Engineer: The target is Gar1, an archaeal protein of the H/ACA RNA-protein complex.

Target sequence: MIFGEKLRLLGRVKNVSHEGKLIVKADFAPAENALVVDGRKRKIGKVIKIFGPVRAPYVAIRPMRGQRALTIIGQELYIPPEGEHGKAKRRDGADRKMSRMQ

Starting nanobody binder, numbered sequentially along the chain: EVQLVESGGGLVQPGGSLRLSCAASGYTISGDDLGWYRQAPGKGREFVAAISVGGDPDYADSVKGRFTISRDNSKNTVYLQMNSLRAEDTAVYYCAALNKARGYQLYWGQGTQVTVSS

In silico complex, binder last:
Amino acid sequence: MIFGEKLRLLGRVKNVSHEGKLIVKADFAPAENALVVDGRKRKIGKVIKIFGPVRAPYVAIRPMRGQRALTIIGQELYIPPEGEHGKAKRRDGADRKMSRMQ
Amino acid sequence: EVQLVESGGGLVQPGGSLRLSCAASGYTISGDDLGWYRQAPGKGREFVAAISVGGDPDYADSVKGRFTISRDNSKNTVYLQMNSLRAEDTAVYYCAALNKARGYQLYWGQGTQVTVSS
């Protein structure tokens, strides 16, 4: 049985920042704090920063405690469906979860 | 200036063994986490094995039990012993060194070809 959530390819880990964050050059901007997993759905870390070009952003990921960077460099990382959407901006900001339903 | 040079690749039959070496020059690897990666034609570079500064190894599931990473700091070298080789192990193998104390400086070797074929 292979029913379940589909993972969206975020990109391959290219580098590690001087603060130990994983750097991925991605094809889309995931949600801030989105869960990041590997191809076996093992939890790798959380998105903490998105920067660079709009169509090819760099994504910084805080690895899970105890992760060794070399085991992750060169791996393809994925975003589960709930993390694919970036935050929408609204005037009343306080009700941001309603905008994610779109 | 800083160089990692892999050696020991070649052609081997399925079930055979090879030992890869990666010698560093221009700096000392004793403070680094070290690793081996591979890249098959048309694919991205994938993790194979890593060994921490303290000597604790990690392996990709696909090679666990068949490959052994080790380090010899006195020779400034990291090794990959590859046993029970399979056709899917065919790739260019790269070593890497990561120095966390120096701002996570990451160095790559030039690669050595491993071909497993009858």
């Amino acid at each position: 049985m292979i029913f379940g959530e589909k993972l969206r390819l975020l990109g391959r880990v290219k580098n590690v920042s001087h603060e130990g964050k994983l750097i991925v050059k991605a094809d889309f901007a995931p949600a801030e704090n989105a869960l990041v997993v590997d191809g076996r759905k093992r939890k790798i870390g959380k998105v903490i920063k998105i920067f660079g070009p709009v169509r090819a952003p760099y994504v910084a990921i805080r690895p899970m405690r105890g992760q060794r960077a070399l085991t992750i460099i060169g791996q393809e990382l994925y975003i589960p469906p709930e993390g694919e959407h970036g935050k929408a901006k609204r005037r009343d900001g306080a009700d941001r979860k309603m905008s994610r339903m779109q | 200036e800083v160089q990692l040079v892999e050696s020991g690749g070649g052609l081997v039959q399925p079930g055979g063994s090879l030992r890869l070496s990666c010698a560093a020059s221009g700096y000392t690897i004793s403070g680094d986490d070290l690793g081996w990666y591979r890249q098959a034609p048309g694919k991205g570079r994938e993790f194979v094995a890593a060994i921490s500064v303290g000597g604790d190894p990690d392996y990709a599931d696909s090679v666990k039990g068949r490959f052994t990473i080790s380090r010899d700091n006195s020779k400034n070298t990291v090794y990959l012993q590859m046993n029970s080789l399979r056709a899917e192990d065919t790739a260019v193998y790269y070593c890497a060194a990561l120095n966390k104390a120096r701002g996570y400086q990451l160095y790559w070797g030039q690669g050595t070809q491993v071909t497993v074929s009858s």

Analyst: Every structure and effect on binding here is computed, a judgement drawn from a predicted interface rather than a measurement.

Engineer: Suppose the binder takes aspartate 33 to asparagine in CDR1 and leucine 98 to phenylalanine in CDR3. Is that an upgrade?

Analyst: No, a large predicted downgrade. Both original residues rest against the target's Leu70, and the variant cannot be placed reliably. Lost charge or added bulk could be responsible. The starting design remains the reference.

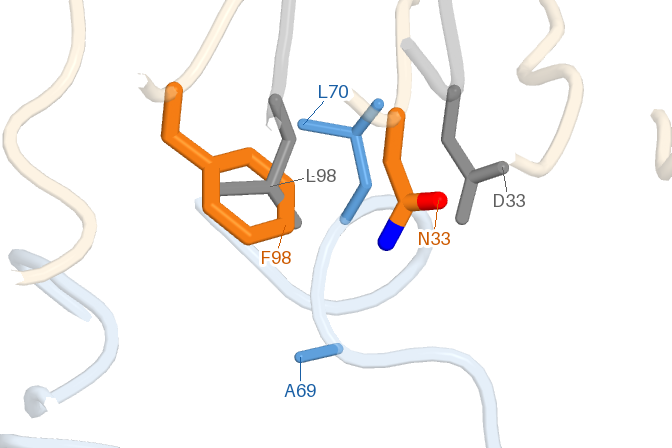
Leucine 98 to phenylalanine and aspartate 33 to asparagine, with old side chains gray, new ones orange, and the target's Ala69 and Leu70 blue. In every panel, a dashed line is a polar contact in that particular model; the text goes by what most predictions agree on, which may be fewer bonds.

Engineer: How do aspartate 58 to tyrosine in CDR2 and tyrosine 104 to histidine in CDR3 affect recognition?

Analyst: Predicted recognition is essentially the same, so the reference stays. Binder positions 58 and 56 lose their salt bridges to the target's Arg68, but Tyr58 lies against it and the binder's Asp33 forms a new bridge, which may compensate. His104, a ring like tyrosine, keeps contact with the target's Val16 and Gly20 and hydrogen-bonds to the His18 backbone.

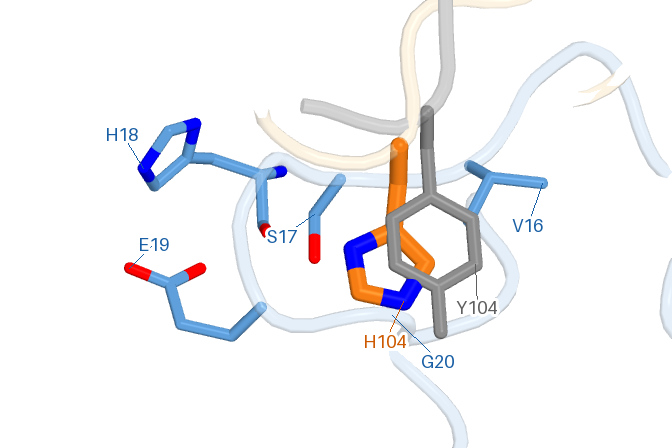
Tyrosine 104 to histidine, beside target residues Val16 through Gly20.

Engineer: Does binding rise after proline 57 to asparagine and aspartate 58 to isoleucine, both in CDR2?

Analyst: No, it is predicted to fall, with no dependable placement. Isoleucine cannot reproduce Asp58's salt bridge to the target's Arg68, and unlike tyrosine it offers no ring to lie against it. Losing the proline may also loosen the loop.

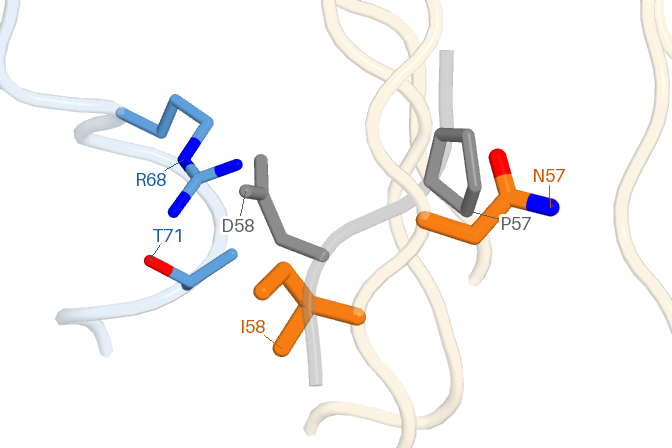
Aspartate 58 to isoleucine and proline 57 to asparagine, near the target's Arg68 and Thr71.

Engineer: Say whether aspartate 32 to serine in CDR1, with alanine 96 to glycine in CDR3, raises binding.

Analyst: It does in the prediction, and this becomes the reference. Ser32 makes no lasting target contact, and Gly96 only grazes the target's Leu70. However, the binder's Tyr104 gains a backbone-to-backbone hydrogen bond with the target's His18. Perhaps CDR3 settles differently, though neither change can be credited alone.

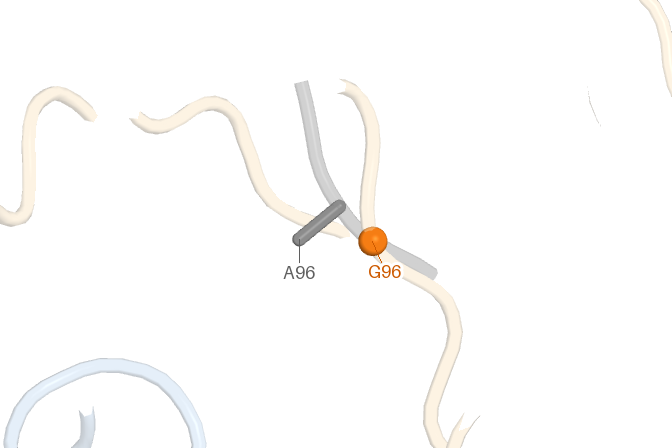
Alanine 96 to glycine, with no target residue close enough to draw.

Engineer: Is a variant with leucine 98 to isoleucine and glycine 103 to arginine, both in CDR3, worth pursuing?

Analyst: No, it is expected to bind worse. Ile98 keeps contact with the target's Leu70 and adds Val16, while Arg103, like the glycine, only brushes His18. The binder's Tyr104 loses its backbone-to-backbone bond with His18, suggesting that loop shape matters more than the extra contact.

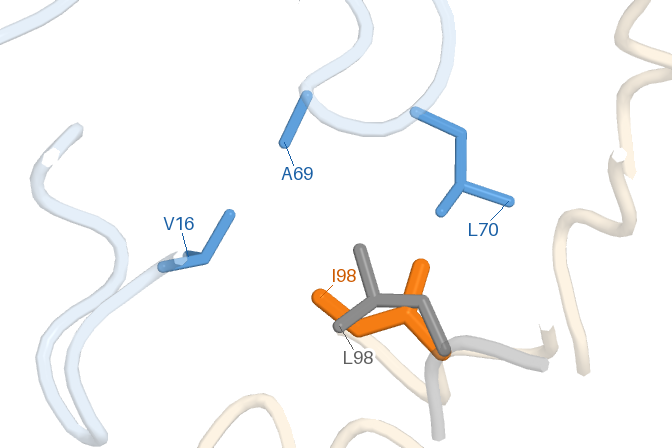
Leucine 98 to isoleucine, near the target's Val16, Ala69 and Leu70.

Engineer: Is the binder worse than the reference after leucine 98 to aspartate and tyrosine 104 to methionine?

Analyst: Yes, predicted binding is far worse, and the pose is uncertain. Aspartate puts a charge where leucine met the target's oily Leu70. Methionine removes the ring that covered the target's Val16 and His18 through Gly20. Either could be costly.

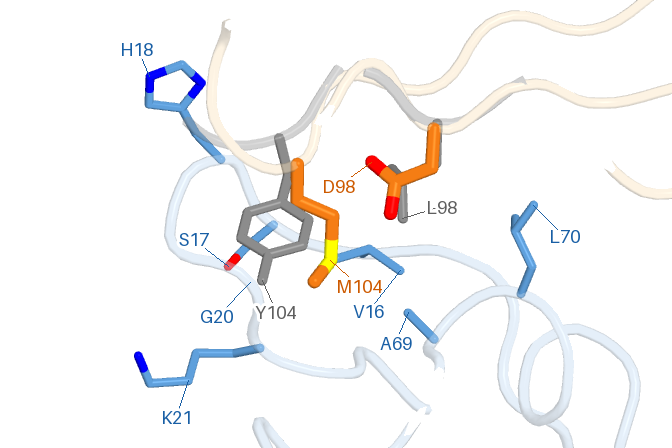
Tyrosine 104 to methionine and leucine 98 to aspartate, laid onto the earlier pose near the target's Val16, His18, Gly20 and Leu70.

Engineer: Suppose we swap aspartate 33 to glutamate in CDR1 and glycine 55 to arginine in CDR2. Would that be an upgrade?

Analyst: Yes, a predicted upgrade, and both changes enter the reference. Asp33 lay against the target's Leu70, whereas the longer Glu33 reaches Arg68 and forms a salt bridge. That plausibly outweighs having the binder's Arg55 against Arg68, a meeting of like charges. The binder's Asp56 loses its backbone bond to Arg68, and its framework Phe47 shifts from the target's Leu70 to Gly74.

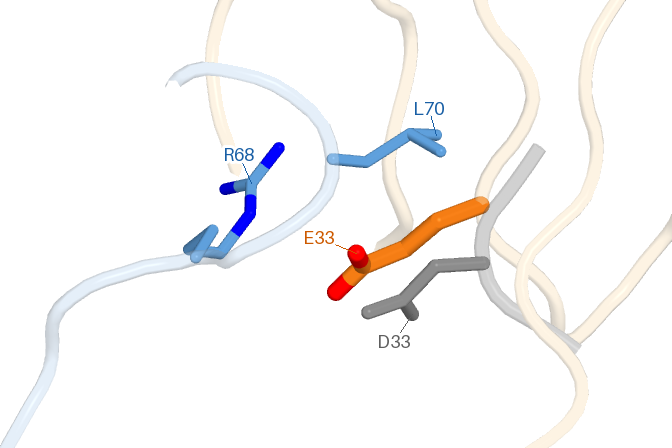
Aspartate 33 to glutamate, near the target's Arg68 and Leu70.

Engineer: Help me understand what arginine 102 to serine and glycine 103 to histidine, in CDR3, do to recognition.

Analyst: Recognition is predicted to suffer. Ser102 gives up a faint contact with the target's His18, while the binder's His103 now leans on that residue and Leu98 reaches the target's Val16. Yet Tyr104 again loses its backbone-to-backbone bond. Glycine's flexibility at 103 may help that bond form.

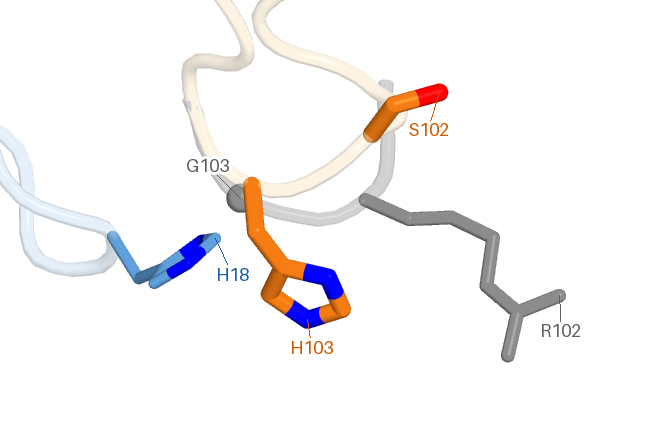
Glycine 103 to histidine and arginine 102 to serine, beside the target's His18.

Engineer: Determine whether binding rises after serine 52 to glycine in CDR2 and arginine 102 to lysine in CDR3.

Analyst: No, it falls sharply in the prediction. Ser52 hydrogen-bonds to the target's Arg68, and glycine has no hydroxyl to do so. The binder's Phe47 also loses a backbone bond with the target's Gly74. Lys102 skims the target's His18 just as arginine did, so position 52 is the likelier cause.

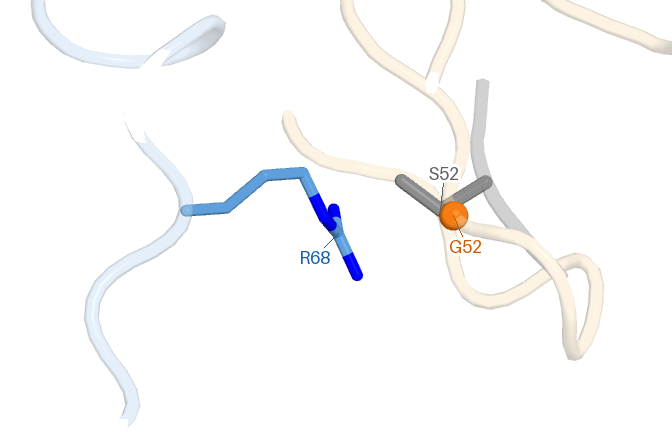
Serine 52 to glycine, beside the target's Arg68.

Engineer: Do glutamate 33 to lysine and serine 52 to asparagine raise binding?

Analyst: They don't; they lower predicted binding greatly and leave no trustworthy pose. Both original residues engage the target's Arg68. Lysine replaces an attracting charge with a repelling one, and asparagine may not match serine's hydrogen-bond geometry.

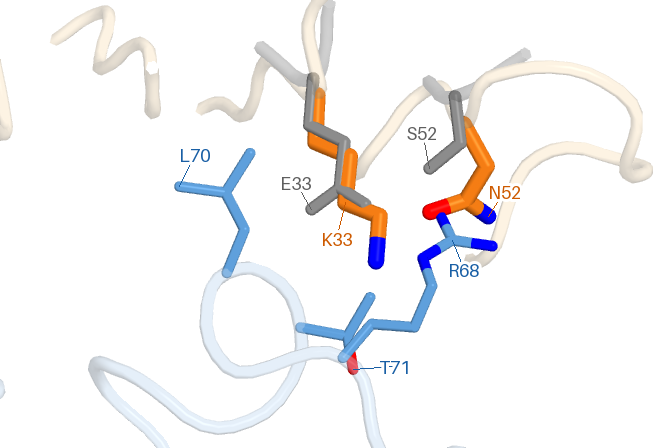
Glutamate 33 to lysine and serine 52 to asparagine, laid onto the earlier pose near the target's Arg68, Leu70 and Thr71.

Engineer: Is it worth pursuing arginine 55 to glutamate in CDR2 with leucine 106 to tyrosine in CDR3?

Analyst: No, it should bind far worse by the prediction, and its placement is unresolved. An acid near the target's Arg68 looks sensible on charge alone. But Leu106 sits against the target's Ile73, where a larger, more polar tyrosine may not fit. The two effects cannot be separated.

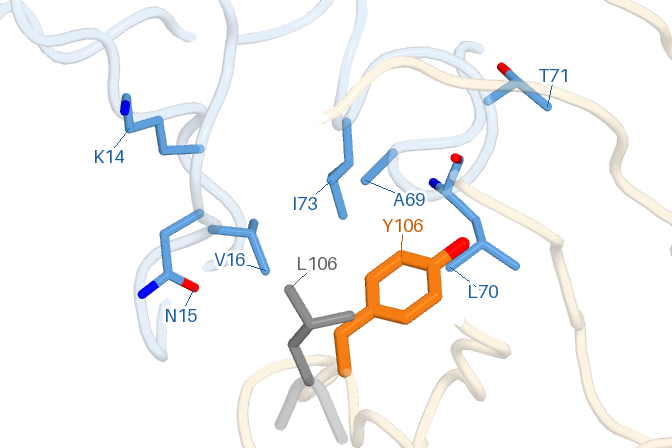
Leucine 106 to tyrosine, laid onto the earlier pose near the target's Val16, Leu70 and Ile73.

Engineer: Is the binder worse than the reference after leucine 34 to isoleucine and glycine 35 to isoleucine, in CDR1?

Analyst: Yes, far worse as modelled, with no convincing placement. Both original residues lie at the fringe of the target's Leu70. Gly35 may leave room for that leucine, room a branched side chain would fill.

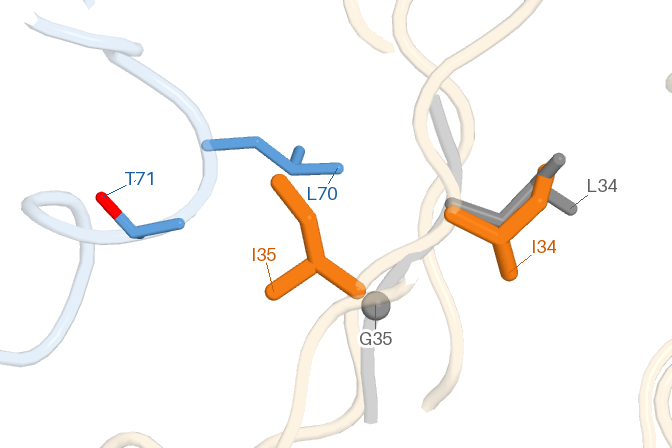
Glycine 35 to isoleucine and leucine 34 to isoleucine, laid onto the earlier pose near the target's Leu70 and Thr71.

Engineer: Would glutamate 33 to aspartate, with aspartate 56 to arginine in CDR2, be an upgrade?

Analyst: No, a predicted downgrade. The shorter Asp33 returns to the target's Leu70 and loses the Arg68 salt bridge, while the binder's Arg56 brings a positive charge just within reach of Arg68. Tyr104's backbone-to-backbone bond also disappears. This fits glutamate's reach being useful, without isolating it.

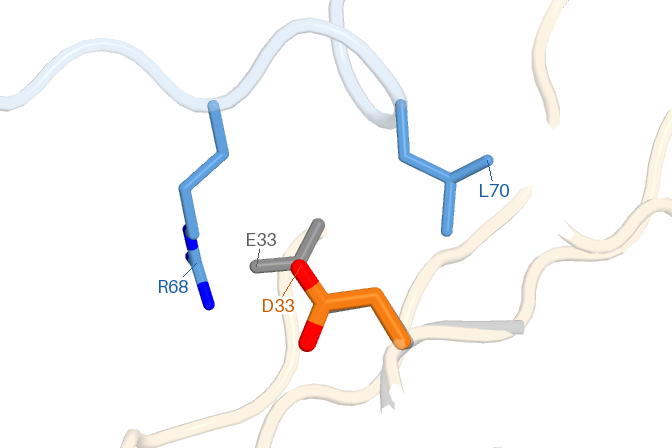
Glutamate 33 to aspartate, near the target's Arg68 and Leu70.

Engineer: What happens to recognition with serine 52 to tyrosine and tyrosine 104 to glutamine?

Analyst: Predicted recognition suffers badly. Tyr52 touches the target's Arg68 but lacks serine's hydrogen bond, and the binder's Phe47 loses hold of the target's Gly74. Gln104 keeps the backbone bond with the target's His18 but loses the ring's broad contact, so that bond alone seems insufficient.

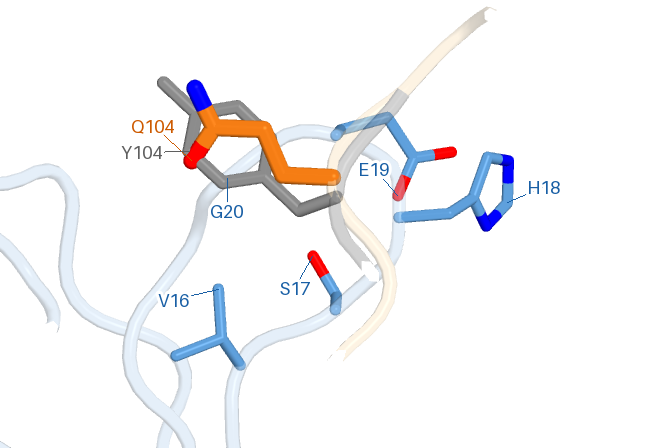
Tyrosine 104 to glutamine, beside target residues Val16 through Gly20.

Engineer: Does binding rise after arginine 55 to asparagine and tyrosine 104 to asparagine?

Analyst: No, computed binding drops steeply. Asn55 leaves the target's Arg68, shedding both contact and repulsion. Asn104 touches the target's Val16 and hydrogen-bonds to the His18 backbone, but covers much less surface than tyrosine, which probably costs more.

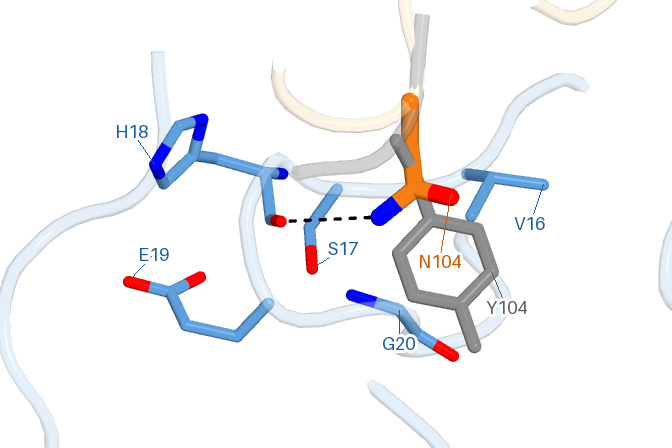
Tyrosine 104 to asparagine, beside target residues Val16 through Gly20.

Engineer: Say whether leucine 98 to isoleucine with tyrosine 104 to phenylalanine raises binding.

Analyst: It doesn't; predicted binding is much lower. Ile98 makes fuller contact with the target's Ala69, Leu70 and Ile73. Phe104 keeps the target's Val16 and Gly20 but loses His18, Glu19 and the backbone bond. A ring may need a polar group here, though isoleucine also appeared in an earlier setback and could share the blame.

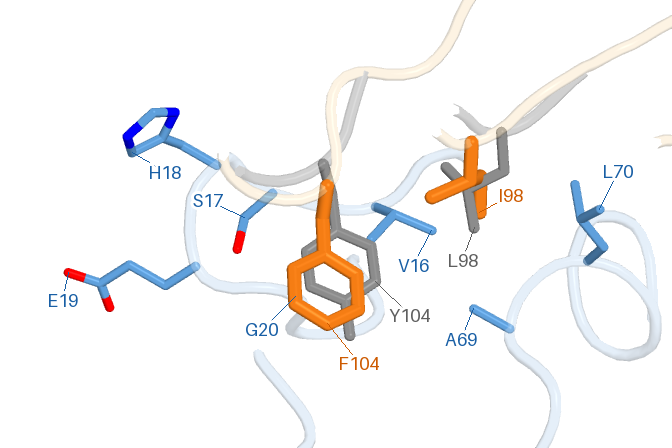
Tyrosine 104 to phenylalanine and leucine 98 to isoleucine, near the target's Val16 through Gly20, Ala69 and Leu70.

Engineer: Is the variant with glycine 103 to arginine and tyrosine 104 to arginine worth pursuing?

Analyst: No, it is predicted to bind far worse, and no pose is credible. It removes both the flexible glycine and the ring facing the target's His18 loop. Two long, charged side chains probably cannot recreate that fit.

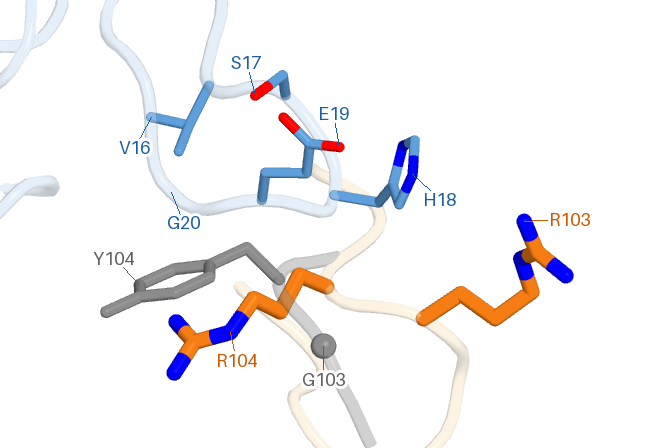
Tyrosine 104 to arginine and glycine 103 to arginine, beside target residues Val16 through Gly20.

Engineer: Is the binder worse than the reference after glycine 54 to serine in CDR2 and alanine 97 to lysine in CDR3?

Analyst: No, it is predicted to bind better and becomes the reference. Ser54 has no stable target contact, and Lys97 only grazes the target's Leu70, as alanine did. The benefit may be indirect: the binder's Arg55 withdraws from the target's Arg68, easing repulsion, while Glu33 fits more closely against it.

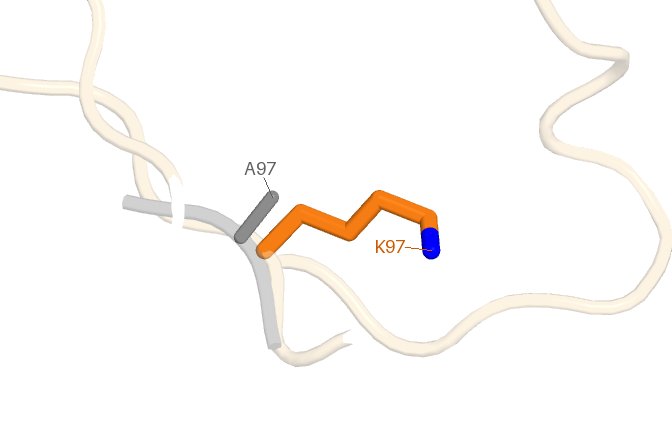
Alanine 97 to lysine, with no target residue close enough to draw.

Engineer: Suppose we swap proline 57 to alanine and arginine 102 to glutamine. Is that an upgrade?

Analyst: No, the prediction is more of a wash, and the reference stays. Position 57 is clear of the target either way, and Gln102 brushes the target's His18 as lightly as arginine did. Neither seems to carry the interface.

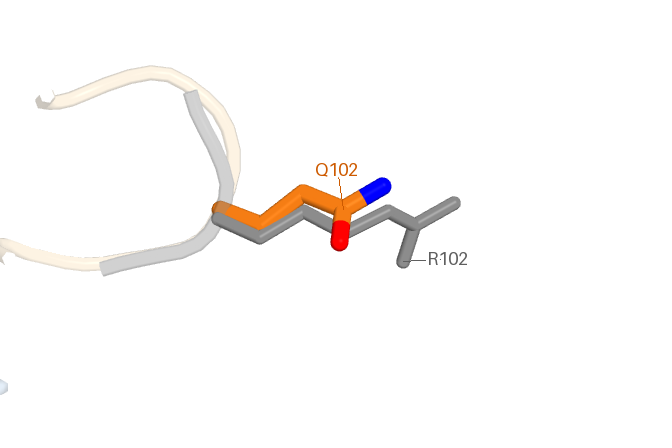
Arginine 102 to glutamine, with no target residue close enough to draw.

Engineer: Which design is best overall?

Analyst: The current reference, predicted to bind far better than the start, with moderate confidence in its interface. It carries Ser32, Glu33, Ser54, Arg55, Gly96 and Lys97.

Final sequence: EVQLVESGGGLVQPGGSLRLSCAASGYTISGSELGWYRQAPGKGREFVAAISVSRDPDYADSVKGRFTISRDNSKNTVYLQMNSLRAEDTAVYYCGKLNKARGYQLYWGQGTQVTVSS

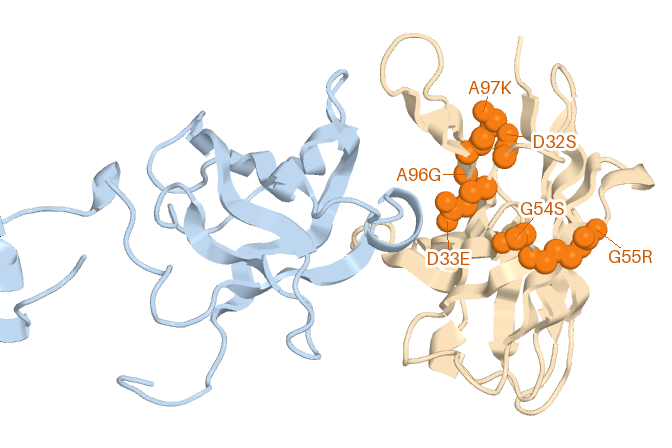
The whole final complex, with the target pale blue, the binder pale orange, and side chains that differ from the start as orange spheres.

Engineer: What does this target want from a binder?

Analyst: Around the target's Arg68, the predictions favor acids and a small hydrogen-bonding partner: the binder's Glu33, Asp58 and Ser52. Tyrosine at 58 appears tolerable when another acid supplies the bridge.

The target's Leu70 and Ile73 suit hydrophobic partners, supplied by the binder's Leu98, Leu106 and framework Tyr37 and Trp108. The framework also contributes through residues no round changes: Tyr37 hydrogen-bonds to the target's Leu70 backbone, Phe47 pairs with the Gly74 backbone, and Asp61 bridges to Arg40.

Along the target's Val16 to Gly20, the predictions favor a polar ring at binder position 104, tyrosine or possibly histidine, with glycine at 103 and a backbone bond to His18.

Since the changes all come in pairs, single-residue lessons remain inferences. Still, the predictions argue against positive charge at binder position 33, bulk at 35 or 106, replacing Ser52 or Leu98, and gaining contacts at the expense of that backbone bond.